Ranking minibinder variants against an ArsR family-like protein

The target is a bacterial response regulator of the ArsR family-like type.

Target sequence: MNTIKTQQFAKLLKALSGEIRLNIISYLASGEKCVCHIYKYFKLPQNLVSHHLGILRGSGLIKDRKEGKWVYYSLNERNIEKVTIFLQEIVQKKGEEKEEDSC

Starting minibinder sequence: HNITMEELKQILGNLIENRPDEEKLLELAEKVVEIASRSPIFAKIAKIKVEMVESLDDIFDEVVTLSYDFAKNGASEEDFQELARLLASY

Structure prediction before any mutation:
Amino acid sequence: MNTIKTQQFAKLLKALSGEIRLNIISYLASGEKCVCHIYKYFKLPQNLVSHHLGILRGSGLIKDRKEGKWVYYSLNERNIEKVTIFLQEIVQKKGEEKEEDSC
Amino acid sequence: HNITMEELKQILGNLIENRPDEEKLLELAEKVVEIASRSPIFAKIAKIKVEMVESLDDIFDEVVTLSYDFAKNGASEEDFQELARLLASY
Repeated sequence: MNTIKTQQFAKLLKALSGEIRLNIISYLASGEKCVCHIYKYFKLPQNLVSHHLGILRGSGLIKDRKEGKWVYYSLNERNIEKVTIFLQEIVQKKGEEKEEDSC
Repeated sequence: HNITMEELKQILGNLIENRPDEEKLLELAEKVVEIASRSPIFAKIAKIKVEMVESLDDIFDEVVTLSYDFAKNGASEEDFQELARLLASY
């Protein structure tokens, strides 16, 4: 894996680091949510939730959709899949190298 | 005089609204890491997170995130109170 892909992956992992952000991701797993429902669900100050939503959006792990005055958030499944693929590549390379590194 | 977890959440919200300048942020970050490091588990987490810092925005996010996670999951009552008062002072 080249340095650019590792840096992009590290940014995704950093954005996932933290209890509040993981809980937001888990909540969005059931589907798109209006931001007002997100605020009510977590029983946290809105600016604290907004801080974490901003980090997740900036990382690309979630995406927003604006409809009039309303903002909706959903998982960016493509970018979440990149995390899964990276981890699977590590596990696969480890197995392949174990067999080929018998030299 | 005893700060509650609900008040800590509000203190973090206020910190986000009134983000410290670079000098104060670096000072706050160092103190937060010092307090969190009193827990053996969080000492290792704090060290790793500091090493991953690439910008002032990263430092600020780490202050917010580490403070919440430590306060909720790792702090003794005494360390919780010290952390909360520290954050409120900024």

All structures and binding changes described here come from computer prediction, and none has been measured in an experiment.

Candidate 1. The mutation p.Asp61Val, in helix 4 of the starting binder, makes the modelled interaction far weaker. In the parent, meaning the best design so far, Asp61 forms a salt bridge with target Arg21, makes a hydrogen bond to target His51 and rests against target Ile55. With valine there, the binder has no reliably predicted position on the target. Valine offers neither a charge nor a side-chain hydrogen bond, so the loss of both polar links is the likely cause. The starting design remains the parent.

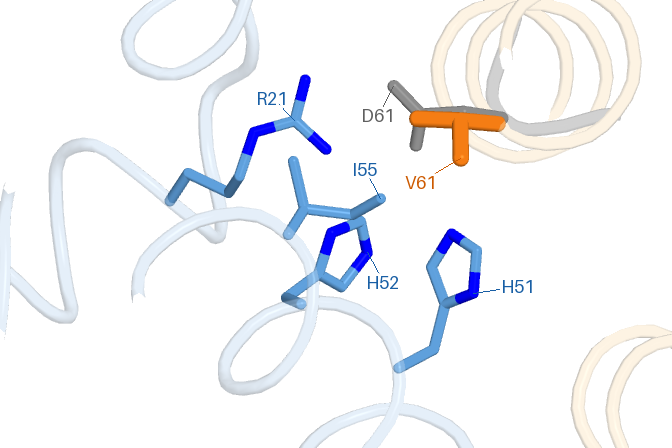
Close-up of p.Asp61Val laid onto the parent's pose, with the old side chain in gray, the new one in orange and target Arg21, His51, His52 and Ile55 in blue. These views use one predicted model apiece and draw its polar contacts as dashes; the discussion ignores those that don't recur across predictions.

Candidate 2. With p.Lys9Glu, in helix 1, the modelled interaction gets stronger. Lysine and glutamate both lie against Leu44 and Pro45 in a target loop, so the contacts alone do not explain the gain. One plausible reason is charge: the same loop carries target Lys43, and replacing a nearby positive side chain with a negative one can be favorable even without a salt bridge. This candidate becomes the parent.

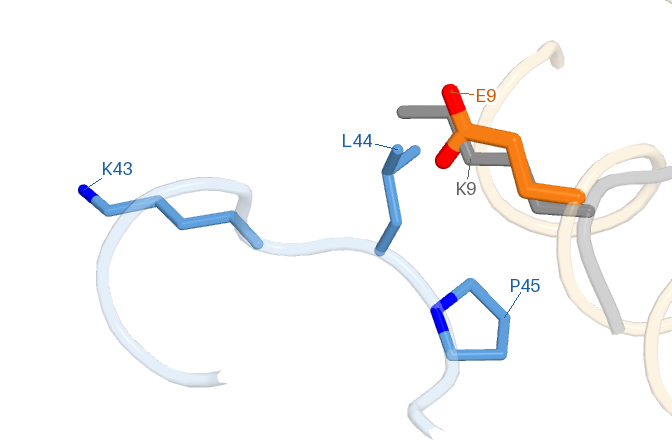
Binder mutation p.Lys9Glu beside target Lys43, Leu44 and Pro45.

Candidate 3. In helix 4, p.Tyr68Val is expected to hurt binding severely. The parent's Tyr68 sits against target Ile20, whereas the variant yields no trustworthy model of the complex. Valine is also hydrophobic, but it is much shorter and probably cannot cover the surface that the aromatic ring reaches. The binder keeps Tyr68.

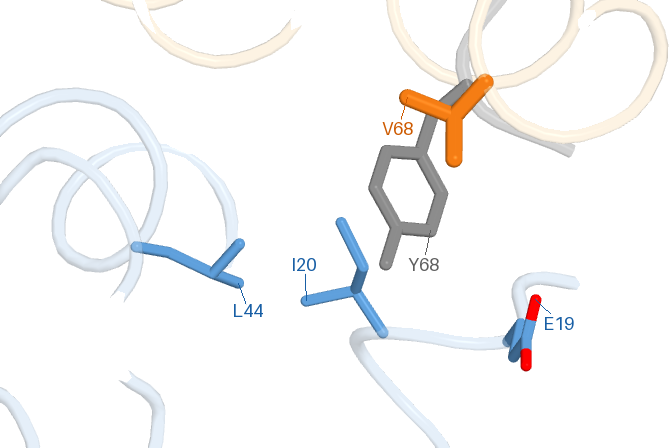
Binder mutation p.Tyr68Val with target Glu19, Ile20 and Leu44.

Candidate 4. The mutation p.Ile59Val leaves the modelled interaction about the same. Position 59 belongs to binder helix 4, but neither isoleucine nor valine makes a lasting contact with the target from there. Removing one carbon from a side chain outside the interface appears to matter little, and the parent is retained.

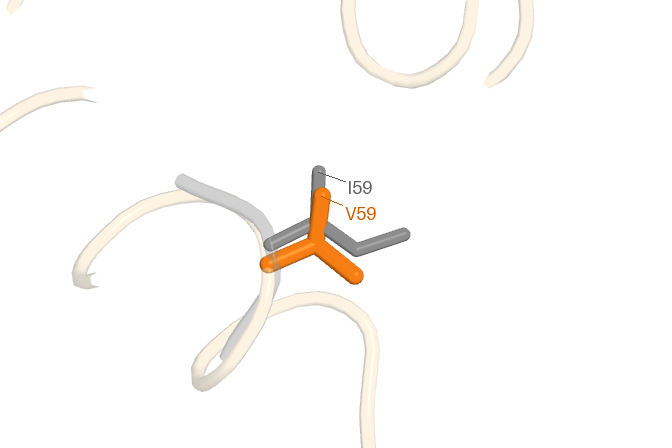
Binder mutation p.Ile59Val, with no target residue near enough to be drawn.

Candidate 5. Two changes in helix 1, p.Glu9Trp + p.Gly13His, together make the modelled interaction much weaker. In the parent, Glu9 lies on target Leu44 and Pro45, and the backbone of Gly13 forms a hydrogen bond with target Asn47. The variant cannot be placed on the target with confidence. Glycine lets a helix approach its partner closely, so histidine may crowd that spot, or the bulky tryptophan may fit poorly against the loop. The effects cannot be separated, and both mutations are dropped.

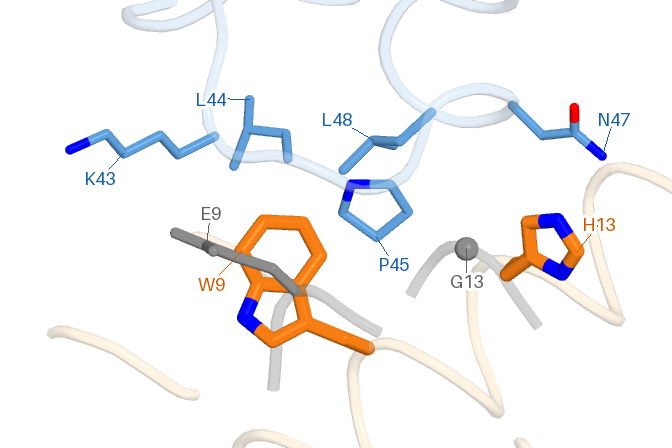
Binder mutations p.Glu9Trp + p.Gly13His with target Lys43, Leu44, Pro45, Asn47 and Leu48.

Candidate 6. Predicted binding is essentially unchanged by p.Leu12Ile, in helix 1. Either side chain only grazes target Leu48. Contacts do appear elsewhere, as binder Met52 meets target Ala10 and binder Glu54 forms a salt bridge with target Lys11, but they bring no clear benefit. An extra contact in a model does not by itself make a better design. The parent keeps Leu12.

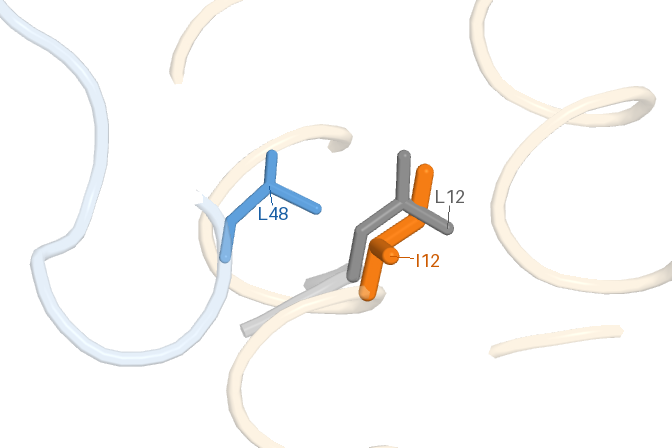
Binder mutation p.Leu12Ile next to target Leu48.

Candidate 7. Combining p.Asp61Gly + p.Tyr68Ser in helix 4 weakens the modelled interaction greatly. The pair removes the carboxylate that engages target Arg21 and His51 along with the ring that covers target Ile20, and no dependable binding arrangement emerges. Glycine may also destabilize the helix. The share of each mutation is unknown, although the result agrees with the separate losses at these positions in candidates 1 and 3. Neither is carried forward.

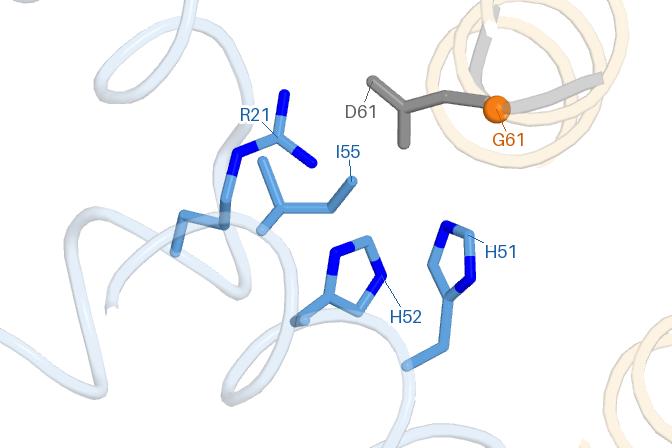
Binder mutation p.Asp61Gly, laid onto the parent's pose, with target Arg21, His51, His52 and Ile55.

Candidate 8. The pair p.Glu9Lys + p.Arg85Lys is expected to hurt binding. The restored Lys9 touches target Leu44 and Pro45 just as glutamate does, while binder position 85, in helix 5, has no persistent target contact with either side chain. Because candidate 2 tests the opposite change at position 9 alone, the return to a positive charge there is the more likely cause. A contribution from Lys85 cannot be excluded. The parent keeps Glu9 and Arg85.

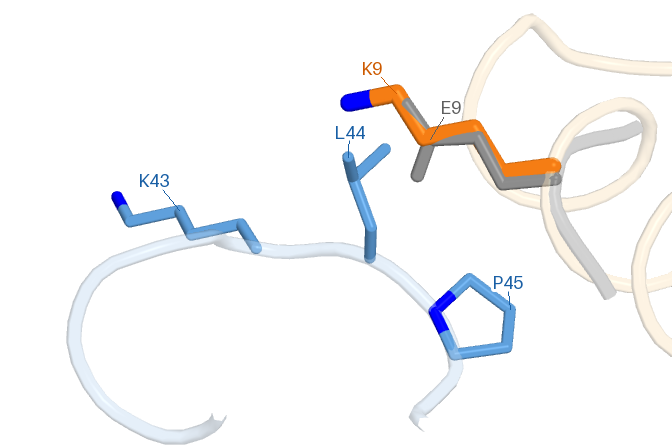
Binder mutation p.Glu9Lys beside target Lys43, Leu44 and Pro45.

Candidate 9. With p.Gly13His + p.Tyr68Asn, the modelled interaction becomes far weaker. The parent uses the backbone of Gly13 to bond with target Asn47 and the side chain of Tyr68 to meet target Ile20, but the variant's placement is too uncertain to assign contacts. Small, polar asparagine is probably a poor substitute for the ring. His13 is again accompanied by another mutation, so its own effect remains unresolved. The parent stands.

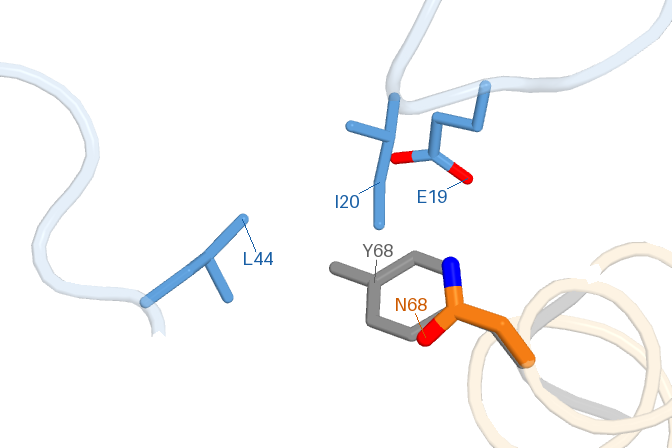
Binder mutation p.Tyr68Asn, superimposed on the parent's pose, with target Glu19, Ile20 and Leu44.

Candidate 10. Introducing p.Val64Thr into helix 4 makes the modelled interaction weaker. Binder Val64 lightly brushes target Leu48, His51 and His52, and threonine retains only the faint contact with His51. The two side chains are similar in shape, but threonine has a hydroxyl in place of a methyl group. This suggests that the site prefers a nonpolar surface, perhaps because the hydroxyl loses access to water without gaining a partner. The mutation is not kept.

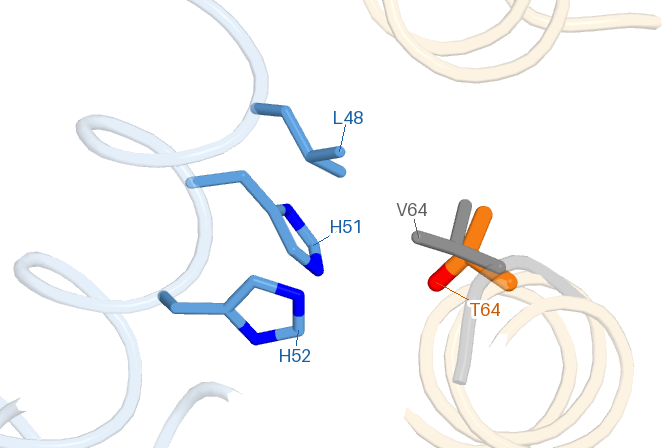
Binder mutation p.Val64Thr facing target Leu48, His51 and His52.

Candidate 11. The mutation p.Leu12Val is expected to neither help nor hurt. Valine at this helix 1 position skims target Leu48, as leucine does. Taken with candidate 6, the result suggests that this marginal contact is insensitive to which branched hydrophobic side chain supplies it. Leu12 stays in the parent.

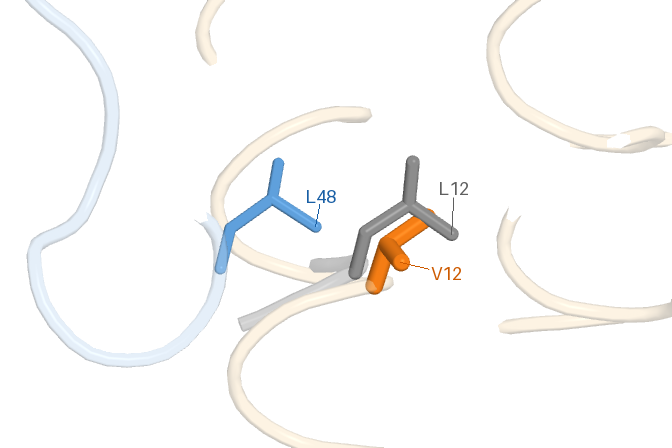
Binder mutation p.Leu12Val next to target Leu48.

Candidate 12. Together, p.Ser39Asn + p.Val64Ile strengthen the modelled interaction. Binder position 39 lies in a loop and has no stable target contact before or after. In helix 4, Ile64 now presses against target His51, where valine makes only glancing contacts with that residue and its neighbors. Binder Met52 also gains a contact with target Ala10. The larger nonpolar side chain may fill the space beside His51 better, which would fit the loss with threonine, but neither mutation is tested alone. Both pass into the new parent.

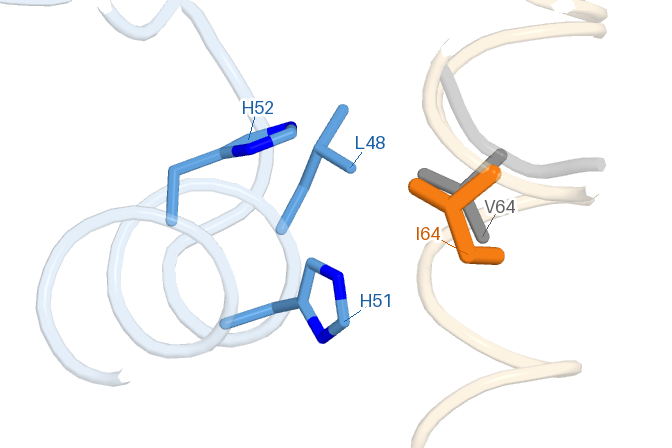
Binder mutation p.Val64Ile facing target Leu48, His51 and His52.

Candidate 13. Applied to the new parent, p.Ile59Val again makes no appreciable difference to predicted binding. Neither side chain holds a contact with the target. A mutation can behave differently once other residues change, but the arrival of Ile64 in the same binder helix reveals no such dependence here. Ile59 is retained.

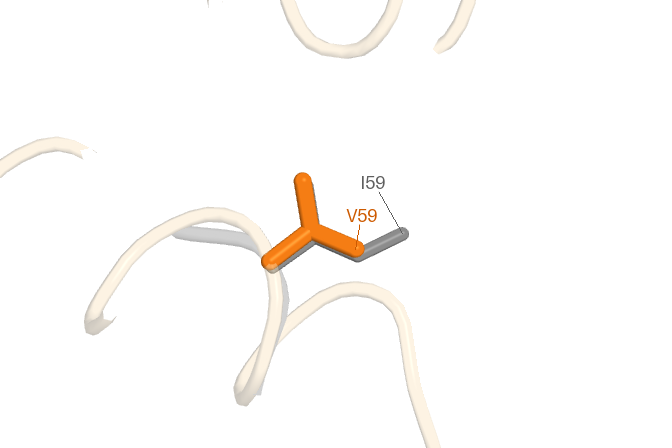
Binder mutation p.Ile59Val, with no target residue within drawing distance.

Candidate 14. The modelled interaction holds about level with p.Met52Asn, in helix 3. The parent's Met52 lies against target Ala10 and Lys14 and makes a backbone hydrogen bond to Lys14, whereas asparagine makes no consistent target contact. Losing these links costs little, so they seem to contribute less than their appearance in the structure suggests. With no gain from the change, Met52 stays.

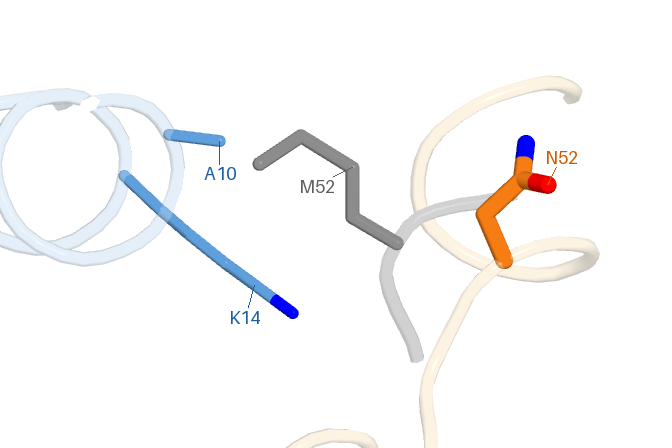
Binder mutation p.Met52Asn with target Ala10 and Lys14.

Candidate 15. In helix 1, p.Ile16Arg is expected to hurt binding badly. Binder Ile16 nestles against Asn47, Leu48 and His51 on a target helix, and with arginine the prediction no longer settles on a credible complex. A long, charged side chain is costly to bury, and it probably fits poorly in a space suited to compact, nonpolar isoleucine. The parent is unchanged.

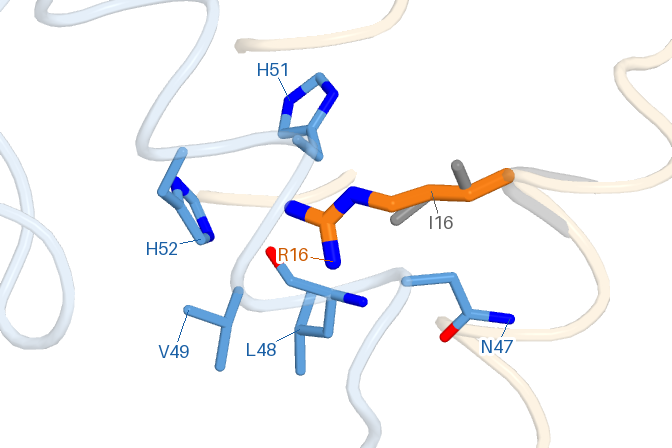
Binder mutation p.Ile16Arg, laid onto the parent's pose, with target Asn47, Leu48, Val49, His51 and His52.

Candidate 16. The combination p.Lys49His + p.Asp61Phe gives a much weaker modelled interaction. In the parent, Lys49 of helix 3 forms a hydrogen bond with target Ser17, while Asp61 pairs with target Arg21, bonds to target His51 and lies against both His51 and Ile55. How the variant would sit on the target is unclear. Losing the carboxylate could be enough to explain the result, as candidate 1 suggests, so little can be concluded about His49. Both mutations are discarded.

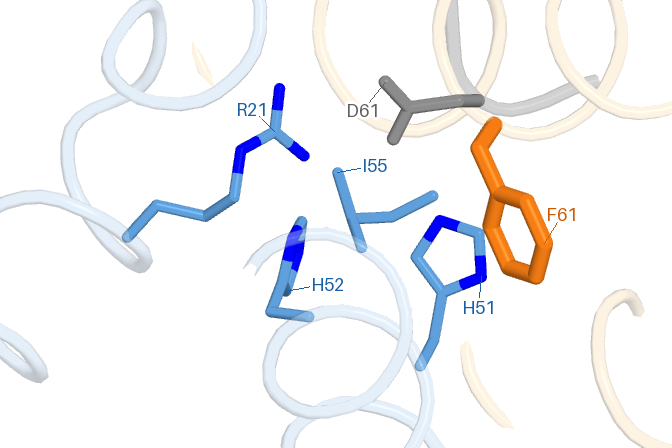
Binder mutation p.Asp61Phe, superimposed on the parent's pose, with target Arg21, His51, His52 and Ile55.

Candidate 17. The helix 4 mutation p.Glu62Met is expected to help binding. Neither glutamate nor methionine keeps up a contact with the target, so direct contacts do not account for the gain. Elsewhere, binder Lys49 acquires a hydrogen bond to the backbone of target Ser17. Methionine might subtly alter how binder helices 3 and 4 sit together, or relieve repulsion among the acidic residues of helix 4, but both ideas are conjecture. This candidate becomes the parent.

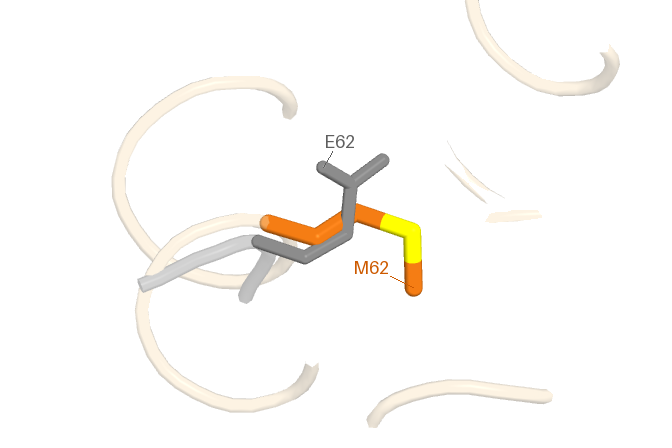
Binder mutation p.Glu62Met, with no target residue close enough to show.

Candidate 18. With p.Tyr68Arg, the modelled interaction weakens sharply. The parent's contact between Tyr68 and target Ile20 gives way to a complex that cannot be predicted reliably. Arginine is long, so reach alone appears insufficient. Like valine, serine and asparagine, it lacks the broad aromatic face that probably suits this hydrophobic patch. Tyr68 is kept.

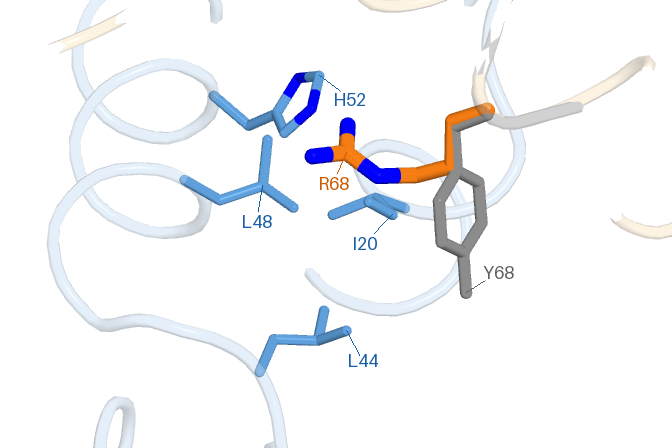
Binder mutation p.Tyr68Arg, laid onto the parent's pose, with target Ile20, Leu44, Leu48 and His52.

The best design overall is candidate 17, which carries p.Lys9Glu + p.Ser39Asn + p.Glu62Met + p.Val64Ile. Its modelled interaction is far stronger than that of the starting design, and its interface is predicted with confidence.

Final minibinder sequence: HNITMEELEQILGNLIENRPDEEKLLELAEKVVEIASRNPIFAKIAKIKVEMVESLDDIFDMVITLSYDFAKNGASEEDFQELARLLASY

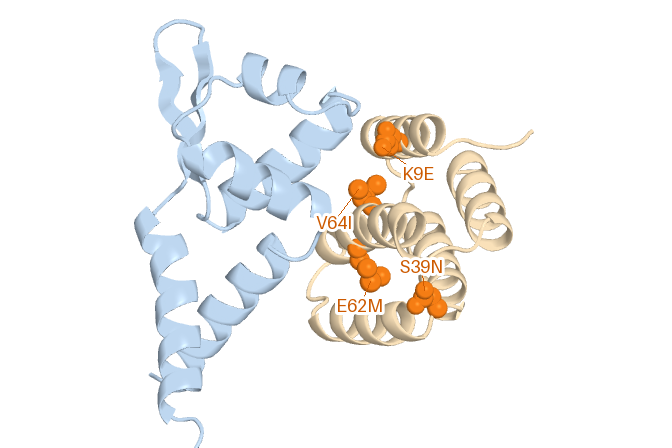
The whole final complex, with the target in pale blue, the binder in pale orange and the side chains that differ from the start as orange spheres.

The predictions favor a binder that engages this target mainly through helices 1 and 4. Three binder positions stand out: an acidic Asp61 for target Arg21 and His51, an aromatic Tyr68 for target Ile20, and a nonpolar Ile16 for target Asn47, Leu48 and His51. Around them, the final model pairs binder Glu54 and Asp58 with target Lys14, and binder Lys72 and Asn73 with target Glu19, although no candidate tests those links.

The predictions also prefer glutamate to lysine at binder position 9, beside the target's Lys43 to Pro45 loop, and methionine to glutamate at position 62, apparently for indirect reasons. Binder position 64 does best with a nonpolar side chain, though the gain with isoleucine is seen only alongside Asn39. Binder positions 12, 52 and 59 tolerate the changes tried. The changes to avoid in the binder are removing the Asp61 carboxylate or the Tyr68 ring, placing arginine at position 16 and making position 64 polar. Keeping Gly13 small next to target Asn47 is also prudent, although that evidence comes only from paired mutations.